# Study notes: swaps in a minibinder against a heparin-sulfate lyase domain

The target is the heparin-sulfate lyase N-terminal domain-containing protein, from Bacteria.

Target sequence: MGIIFFQLTEIKFESENTMNLQKIENYQLKFYQQDWLSGYLEKHSKLLEPLFERTYFLLKDQIIYNDAMDMEACSIPYSLKEYTWNRYPGDDPEWLFMLSRQSFLLDLSQAYALTKEKCYLQKWRSLLLDFIQEEGEPNSTNRNVWRPLDVGIRVMNWLKSLTYISIADYKQLGIDKVLRNALLVHLEYLERSYIDKYRLSNWGVLVTGGMAAMDLFLPELVNRVN

Starting binder sequence: SDEEENREMAEFLNRVMDRLRELFPDNEEMREILDSFPFEEGMDFSEDQAELSFRLFEFFRENRDELNEALRTDAGIEFAFEFLWLFR

Predicted structure:
């Protein structure tokens, strides 16, 4: 139903795009996702506890950073209702930059894949749609949400999170048109934001990486911007 | 940990490049791209990774029909998945 609906509204949106997403899901369930889950549990059982701690707070609309990447771990929960998508605690804009990369959507989709508990999928849907509604278009007031580096990472996290959601579940969410439009907004933004000085930096890697990922998964979007 | 991350990245980049050789075995432009980037463990190749990313992006945009055909195969789908996880 959701895929059929989008096919009615897209010019060259063929069953091939739908088939590609379904092939990725089948491949993951057969080979990679089973191997990932089995390997994840065997090798890194300690990574599961932080994942489920993060998603426990996410189910309450709260963010924690308990698995360091470029930040010190912080288990103090921050409410998305208070800070929303374009605010940060204290004088720490790095908190907002990390939020804007939206690794929490990947967390929710992984928790869903591991447990099959629908609450994770529903929270994934609600947070995604809330962000798109509130900050889904770049403007003069949300520059900190739309740093090109973070936008590239965000797109890839959106696409990664989709690989943990079956096509059947995705159709029932009824979000395909909204998400494809948001991805188009992100693609157009990345294309106009890319400049030559990024070419030899991690900003260049992540901006072009995000655009290339969309080229691989959603080829119909590419035809709309060039 | 930095050394382990460097080794894992080098192995992953080379696996991605091997997939591309399989997908575009007769494409001379792809072969020239891939031959330009020997990713060896222990080296700092951050600029080379950025250049590879840009050249792959250009190749995909310039070779849409060949890319779409490759992505209809199981090998092409596997490559798309591996590429997506390149950026952790």
């Amino acid at each position: 139903m959701g895929i059929i609906f989008f096919q009615l509204t897209e010019i060259k949106f063929e069953s091939e795009n739908t088939m590609n997403l379904q092939k990725i899901e089948n491949y993951q369930l057969k080979f990679y996702q089973q191997d990932w889950l089995s390997g994840y549990l065997e090798k890194h059982s300690k990574l599961l506890e932080p994942l489920f701690e993060r998603t426990y707070f996410l189910l309450k609309d709260q963010i924690i950073y308990n698995d360091a990447m470029d930040m010190e771990a912080c288990s103090i929960p921050y409410s998305l209702k208070e800070y929303t998508w374009n605010r940060y605690p204290g004088d720490d804009p790095e908190w907002l930059f990390m939020l804007s990369r939206q690794s929490f959507l990947l967390d929710l989709s992984q928790a869903y894949a591991l447990t099959k508990e629908k609450c994770y999928l529903q929270k994934w849907r609600s947070l995604l749609l809330d962000f798109i509604q509130e900050e889904g278009e770049p403007n003069s007031t949300n520059r900190n949400v739309w740093r090109p580096l973070d936008v590239g990472i965000r797109v890839m996290n959106w696409l990664k999170s989709l690989t943990y959601i079956s096509i059947a579940d995705y159709k029932q969410l009824g979000i395909d048109k909204v998400l494809r439009n948001a991805l188009l907004v992100h693609l157009e933004y990345l294309e106009r934001s890319y400049i030559d000085k990024y070419r030899l930096s991690n900003w260049g890697v992540l901006v072009t990486g995000g655009m290339a990922a969309m080229d691989l998964f959603l080829p119909e979007l590419v035809n709309r911007v060039n | 940990s930095d050394e382990e991350e460097n080794r894992e990245m080098a192995e992953f980049l080379n696996r991605v490049m091997d997939r591309l050789r399989e997908l575009f075995p007769d494409n001379e432009e792809m072969r020239e791209i891939l031959d330009s980037f020997p990713f060896e463990e222990g080296m700092d190749f951050s600029e080379d990774q950025a250049e590879l990313s840009f050249r792959l992006f250009e190749f995909f945009r310039e070779n849409r029909d060949e890319l779409n055909e490759a992505l209809r195969t199981d090998a092409g789908i596997e490559f798309a998945f591996e590429f997506l996880w390149l950026f952790r």

Every structure, contact and outcome here is computed from predicted models; nothing has been measured in a laboratory.

1. What happens to the starting design with E47H + F83R? On helix 3, E47 only grazes the target's L200. On helix 5, F83 sits against the target's A212, A213 and L216.
Result: The candidate scores far below the starting design, which stays the working design. Neither new side chain is placed with confidence. A likely reason is that R83 brings charge to a greasy patch, though the pair doesn't show which swap matters more.

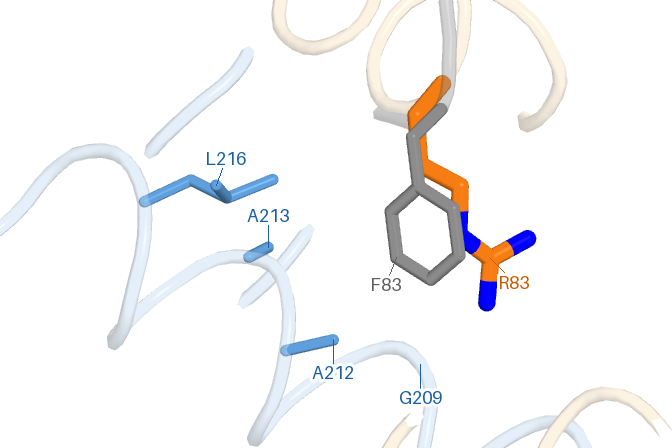
Close-up of F83R, with the old side chain gray, the new one orange and the target's G209, A212, A213 and L216 blue. The close-ups each come from a single predicted structure, whose polar contacts are dashed; the text follows the consensus of the predictions, so the two can differ.

2. How does S53T + F57Y compare? Both positions are on helix 3. S53 hydrogen-bonds to the target's T208, and F57 lies against T208 and M211.
Result: This candidate scores above the working design and replaces it. T53 now rests on T208, while Y57 keeps M211. The extra methyl of threonine may help by adding nonpolar contact, but the two swaps are not separated.

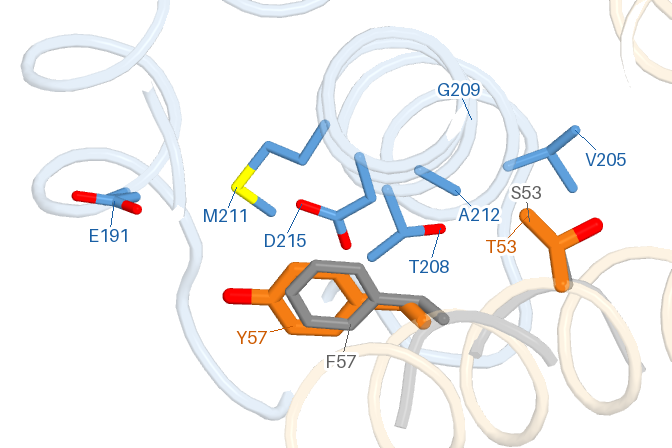
Close-up of S53T and F57Y, with target residues including V205, T208, M211 and D215.

3. What does T53S + D74E do? T53 touches the target's T208; D74, at the start of helix 5, has no steady partner.
Result: The score falls below that of the working design, which is kept. Yet S53 hydrogen-bonds to T208 and to the backbone of V205, and E74 forms a salt bridge with the target's K30. The contacts don't explain the drop.

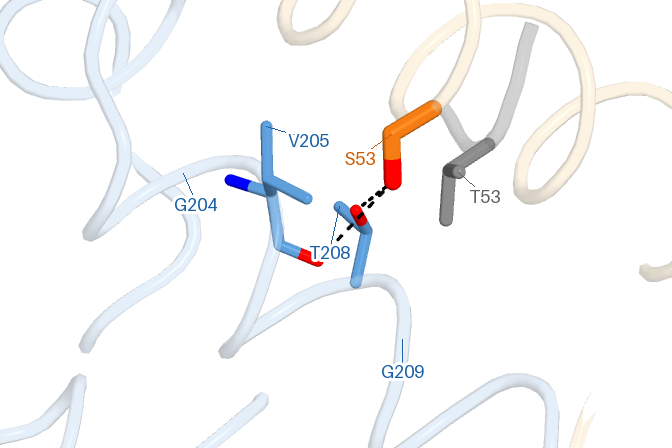
Close-up of T53S beside the target's G204, V205, T208 and G209.

4. Can F60W + R64K improve the fit? F60, on helix 3, packs against the target's A212, D215 and L216. R64, on helix 4, touches V222 and N223 and hydrogen-bonds to N223.
Result: Not by this prediction: the candidate scores below the working design, which is retained. W60 loses D215, and K64 keeps only the hydrogen bond. The larger ring may suit this spot less well, but either swap could be responsible.

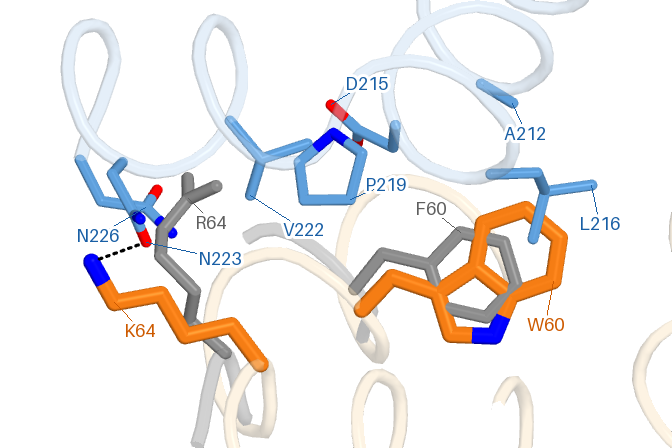
Close-up of F60W and R64K, with target residues including A212, D215, L216, V222 and N223.

5. What follows from R61D + F81Y? On helix 3, R61 forms salt bridges with the target's E191 and D215 and also touches V222. On helix 5, F81 packs on Y27 and Y32.
Result: The candidate scores below the working design, so neither swap is carried forward. D61 barely reaches D215 and V222, and Y81 moves to F31. Putting a negative charge near two acidic target residues probably hurts, though F81Y may contribute.

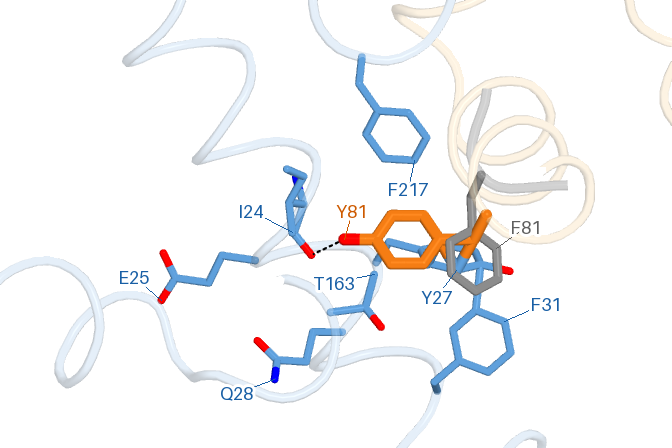
Close-up of F81Y near target residues including Y27, Q28, F31, T163 and F217.

6. R61 is swapped again, now in T53I + R61H. T53 touches the target's T208, and R61 holds its salt bridges to E191 and D215. Where does this candidate land?
Result: It scores about level with the working design, which stays. I53 keeps T208, while H61 has only slight contact with D215 and V222. The binder's R64 gains a salt bridge with D215, which may partly make up for the lost charge pairing.

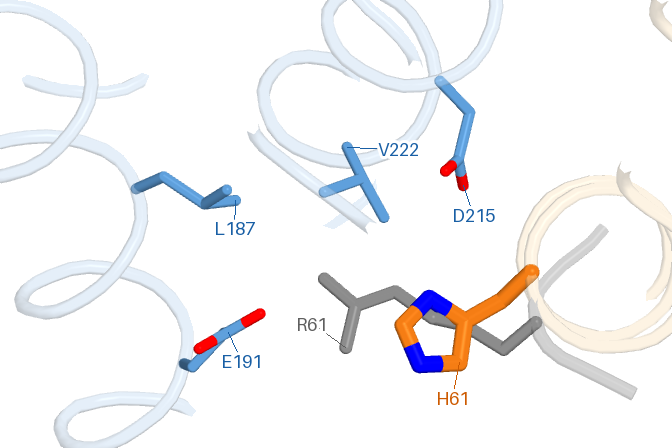
Close-up of R61H with the target's L187, E191, D215 and V222.

7. What does L67E + F87Y change? L67, on helix 4, packs on the target's L216. F87, in the loop at the end of the chain, nestles among M156, V205, L206 and G209, while its backbone hydrogen-bonds to K160.
Result: The score is far below that of the working design, which remains. Both new side chains lack a dependable predicted position. E67 likely places a charge where a nonpolar partner is needed, but F87Y cannot be ruled out as a cause.

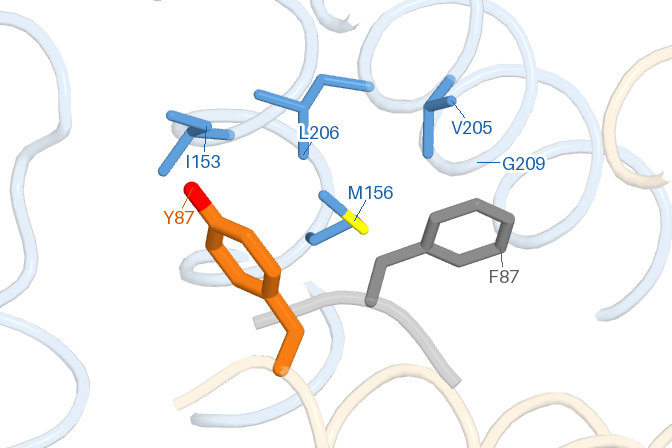
Close-up of F87Y with the target's I153, M156, V205, L206 and G209.

8. How much do N6H + I77V matter? N6, on helix 1, has no steady target contact. I77, on helix 5, touches the target's K23.
Result: Very little: the candidate is about level with the working design, which is kept. H6 still has no partner, and V77 touches I24 and Y27. Valine is slightly smaller than isoleucine but equally nonpolar, which may explain the small effect.

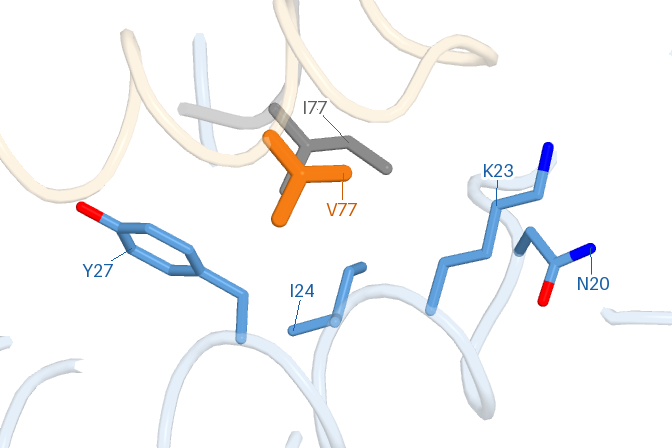
Close-up of I77V with the target's N20, K23, I24 and Y27.

9. What is the effect of Y57R + W85P? Y57, on helix 3, packs on the target's M211. W85, on helix 5, touches L106, K160 and Y164.
Result: The candidate scores far below the working design, which stands. Neither replacement settles into a reliable modelled position. Proline tends to disrupt helices, so W85P is a plausible problem, but Y57R comes with it and the blame can't be divided.

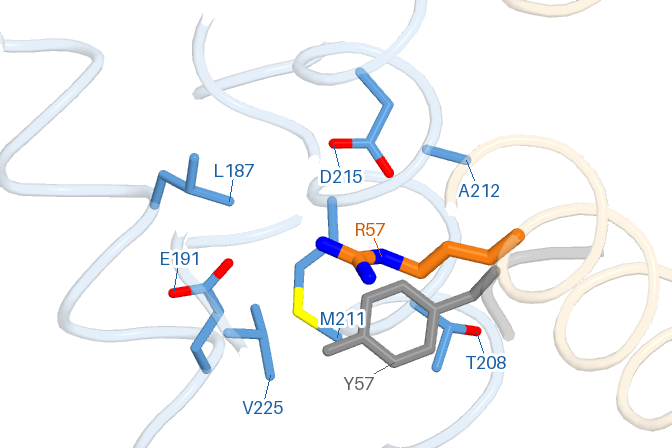
Close-up of Y57R with target residues including E191, T208, M211, A212 and D215.

10. What does A80G + R88K do near the end of the binder? A80, on helix 5, packs on the target's L216 and F217. R88, the last residue, only brushes M69 and K160.
Result: It scores below the working design, and both swaps are dropped. G80 has only faint contact with L216 and F217, and K88 has no steady partner. Losing alanine's methyl group probably weakens the nonpolar contact, though the pair is untested separately.

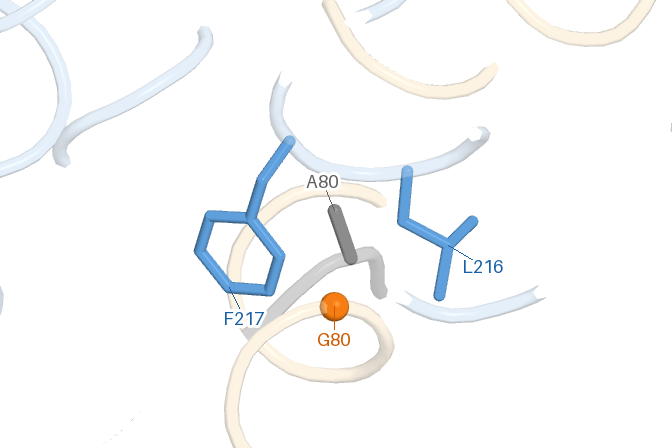
Close-up of A80G with the target's L216 and F217.

11. How does the interface respond to F54V + E78V? F54, on helix 3, lies against the target's Y194 and R199. E78, on helix 5, touches Y27.
Result: The score is about level, and the working design is unchanged. V54 keeps R199 and adds L200 and T208, while V78 turns to F31. The binder's E51 loses its salt bridge with R199 as E58 gains one, so gains and losses may roughly cancel.

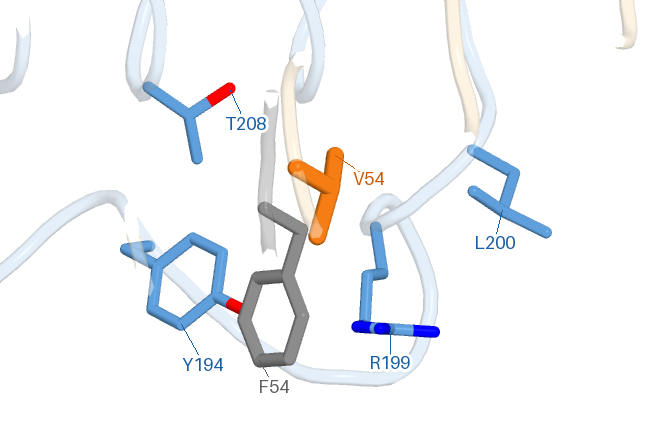
Close-up of F54V with the target's Y194, R199, L200 and T208.

12. What comes of R64F + F81R? R64, on helix 4, touches the target's V222 and N223 and hydrogen-bonds to N223. F81, on helix 5, packs on Y27 and Y32.
Result: The candidate scores far below the working design, which is retained. F64 reaches P219 and N223 without the hydrogen bond, and R81 sits on F31. Trading an aromatic ring for a charge at 81 may be costly, but R64F changes too.

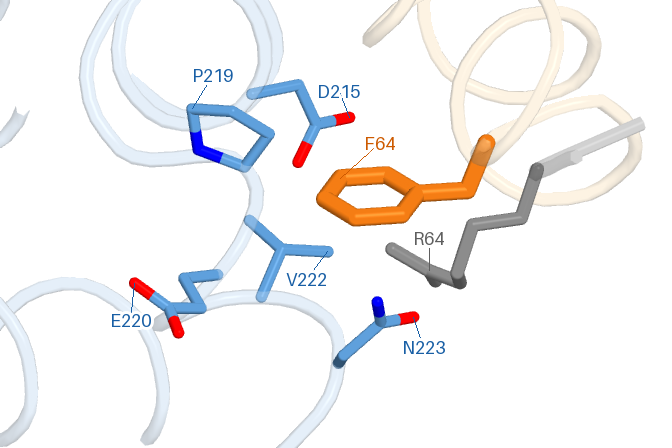
Close-up of R64F with the target's D215, P219, E220, V222 and N223.

13. What do S46T + Q49F bring to the start of helix 3? S46 has no steady partner, and Q49 only skims the target's V205.
Result: The candidate scores above the working design and takes its place. F49 packs firmly on V205, while T46 lightly meets N202 and V205. The nonpolar ring probably suits valine better than a polar glutamine does, although S46T may share the credit.

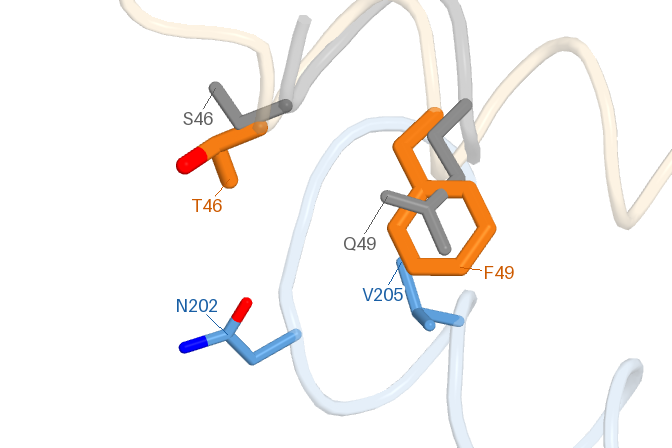
Close-up of S46T and Q49F with the target's N202 and V205.

14. How does R72E + W85F fare? R72, on helix 4, is loosely near the target's K23. W85, on helix 5, now has only slight contact with Y164.
Result: It scores above the working design, and both swaps are carried forward. F85 packs on K160 and Y164; E72 still only grazes K23. A negative charge near that lysine may be more welcome than a positive one, but the pair leaves each share unknown.

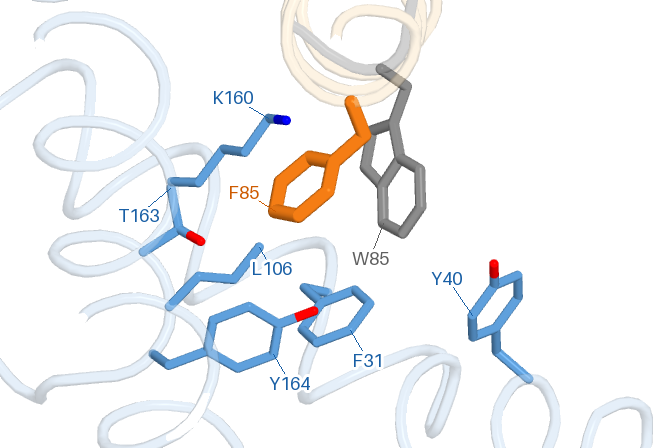
Close-up of W85F with target residues including F31, L106, K160, T163 and Y164.

15. What if tryptophan returns, in I77V + F85W? I77 now touches the target's Y27 and K30, and F85 touches K160 and Y164.
Result: The candidate is about level with the working design, which stays. V77 keeps both partners and adds N26; W85 swaps Y164 for L106. Both rings at 85 are large and nonpolar, which may be why the change costs little.

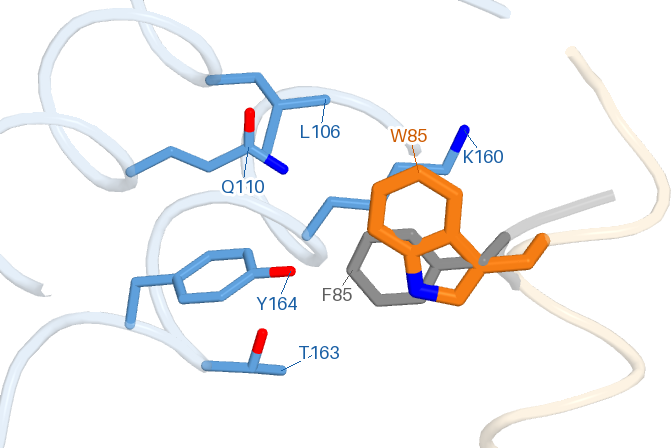
Close-up of F85W with the target's L106, Q110, K160, T163 and Y164.

16. What does R61A + F85Y do? R61 holds salt bridges to the target's E191 and D215, and F85 packs on K160 and Y164.
Result: The score drops far below the working design, which is kept. A61 has only weak contact with D215 and V222, and Y85 keeps K160 but loses Y164. Removing the arginine's charge is one likely cost; the tyrosine may be another.

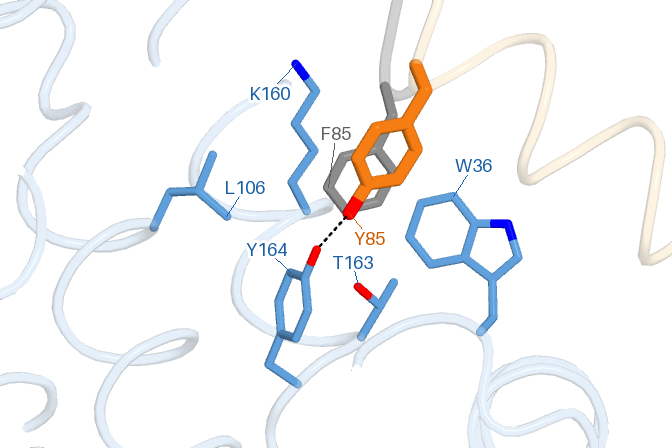
Close-up of F85Y with the target's W36, L106, K160, T163 and Y164.

17. Does a bigger ring help in F49W + L67D? F49 packs on the target's V205, and L67, on helix 4, packs on L216.
Result: The candidate scores far below the working design, which stands. W49 still touches V205, but D67 has no steady partner. The charged aspartate probably can't replace leucine against L216, while the effect of F49W alone remains unknown.

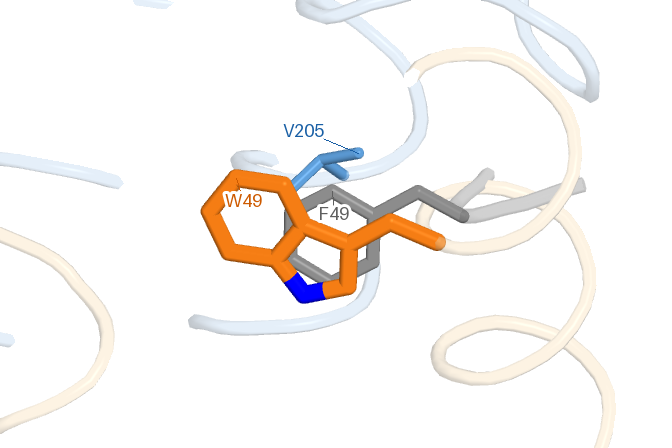
Close-up of F49W with the target's V205.

18. Where does F60Y + L71Y leave the binder? F60, on helix 3, packs on the target's A212, D215 and L216. L71, on helix 4, touches K23 and L216.
Result: It scores far below the working design, so neither swap is kept. The model can't place either tyrosine with confidence. Adding a polar hydroxyl at two largely nonpolar contacts may be unfavorable, but the swaps are not tested apart.

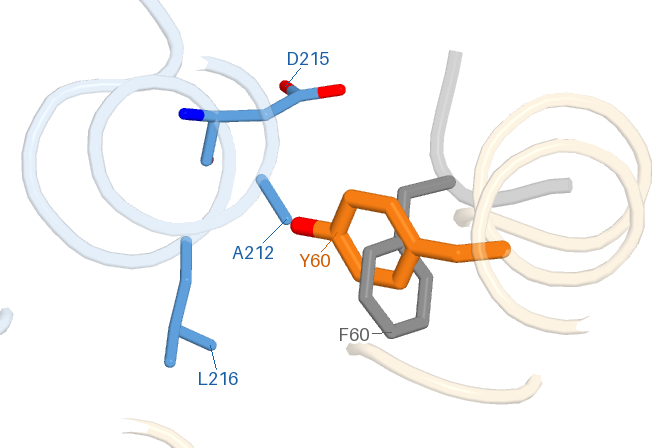
Close-up of F60Y with the target's A212, D215 and L216.

The overall best is the candidate from trial 14, carrying S46T, Q49F, S53T, F57Y, R72E and W85F. It scores far above the starting design.

Final binder sequence: SDEEENREMAEFLNRVMDRLRELFPDNEEMREILDSFPFEEGMDFTEDFAELTFRLYEFFRENRDELNEALETDAGIEFAFEFLFLFR

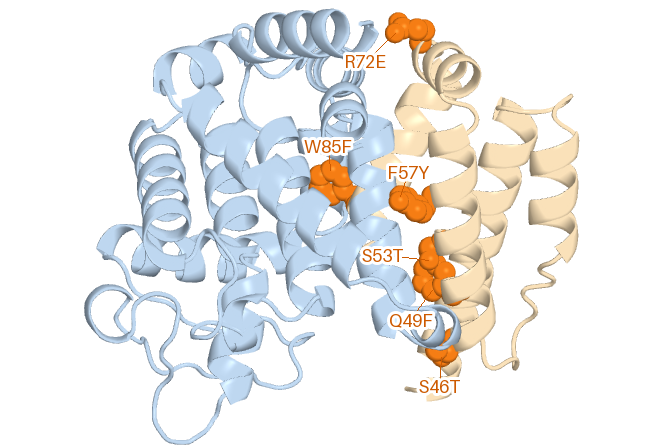
The whole final complex, with the target pale blue, the binder pale orange and the side chains that differ from the start shown as orange spheres.

What does this target want from a binder? The predictions favor a nonpolar core around the target's A212, L216 and F217, filled by F60, L67, L71, F79, A80, F83 and L84. Charged swaps at 67 appear in two candidates that score far lower, and the one at 83 in another; each has a partner swap, so the evidence is suggestive. At 60, neither tryptophan nor tyrosine comes with a gain.

Around this core, F49 suits V205, Y57 meets M211, and F87 fills the pocket lined by M156, V205, L206 and G209. Position 85 seems to accept phenylalanine or tryptophan, while tyrosine and proline appear only in much weaker candidates. Position 77 tolerates isoleucine or valine.

At the edge, R61 pairs with the acidic E191 and D215. Aspartate and alanine there accompany losses, but histidine comes out level, so arginine looks useful rather than essential. T53 is a reasonable choice beside T208, and E51 can pair with R199. The predictions advise against putting charge into the nonpolar core, proline into helix 5, or trust in an added contact alone: D74E gains a salt bridge in a candidate that still scores lower.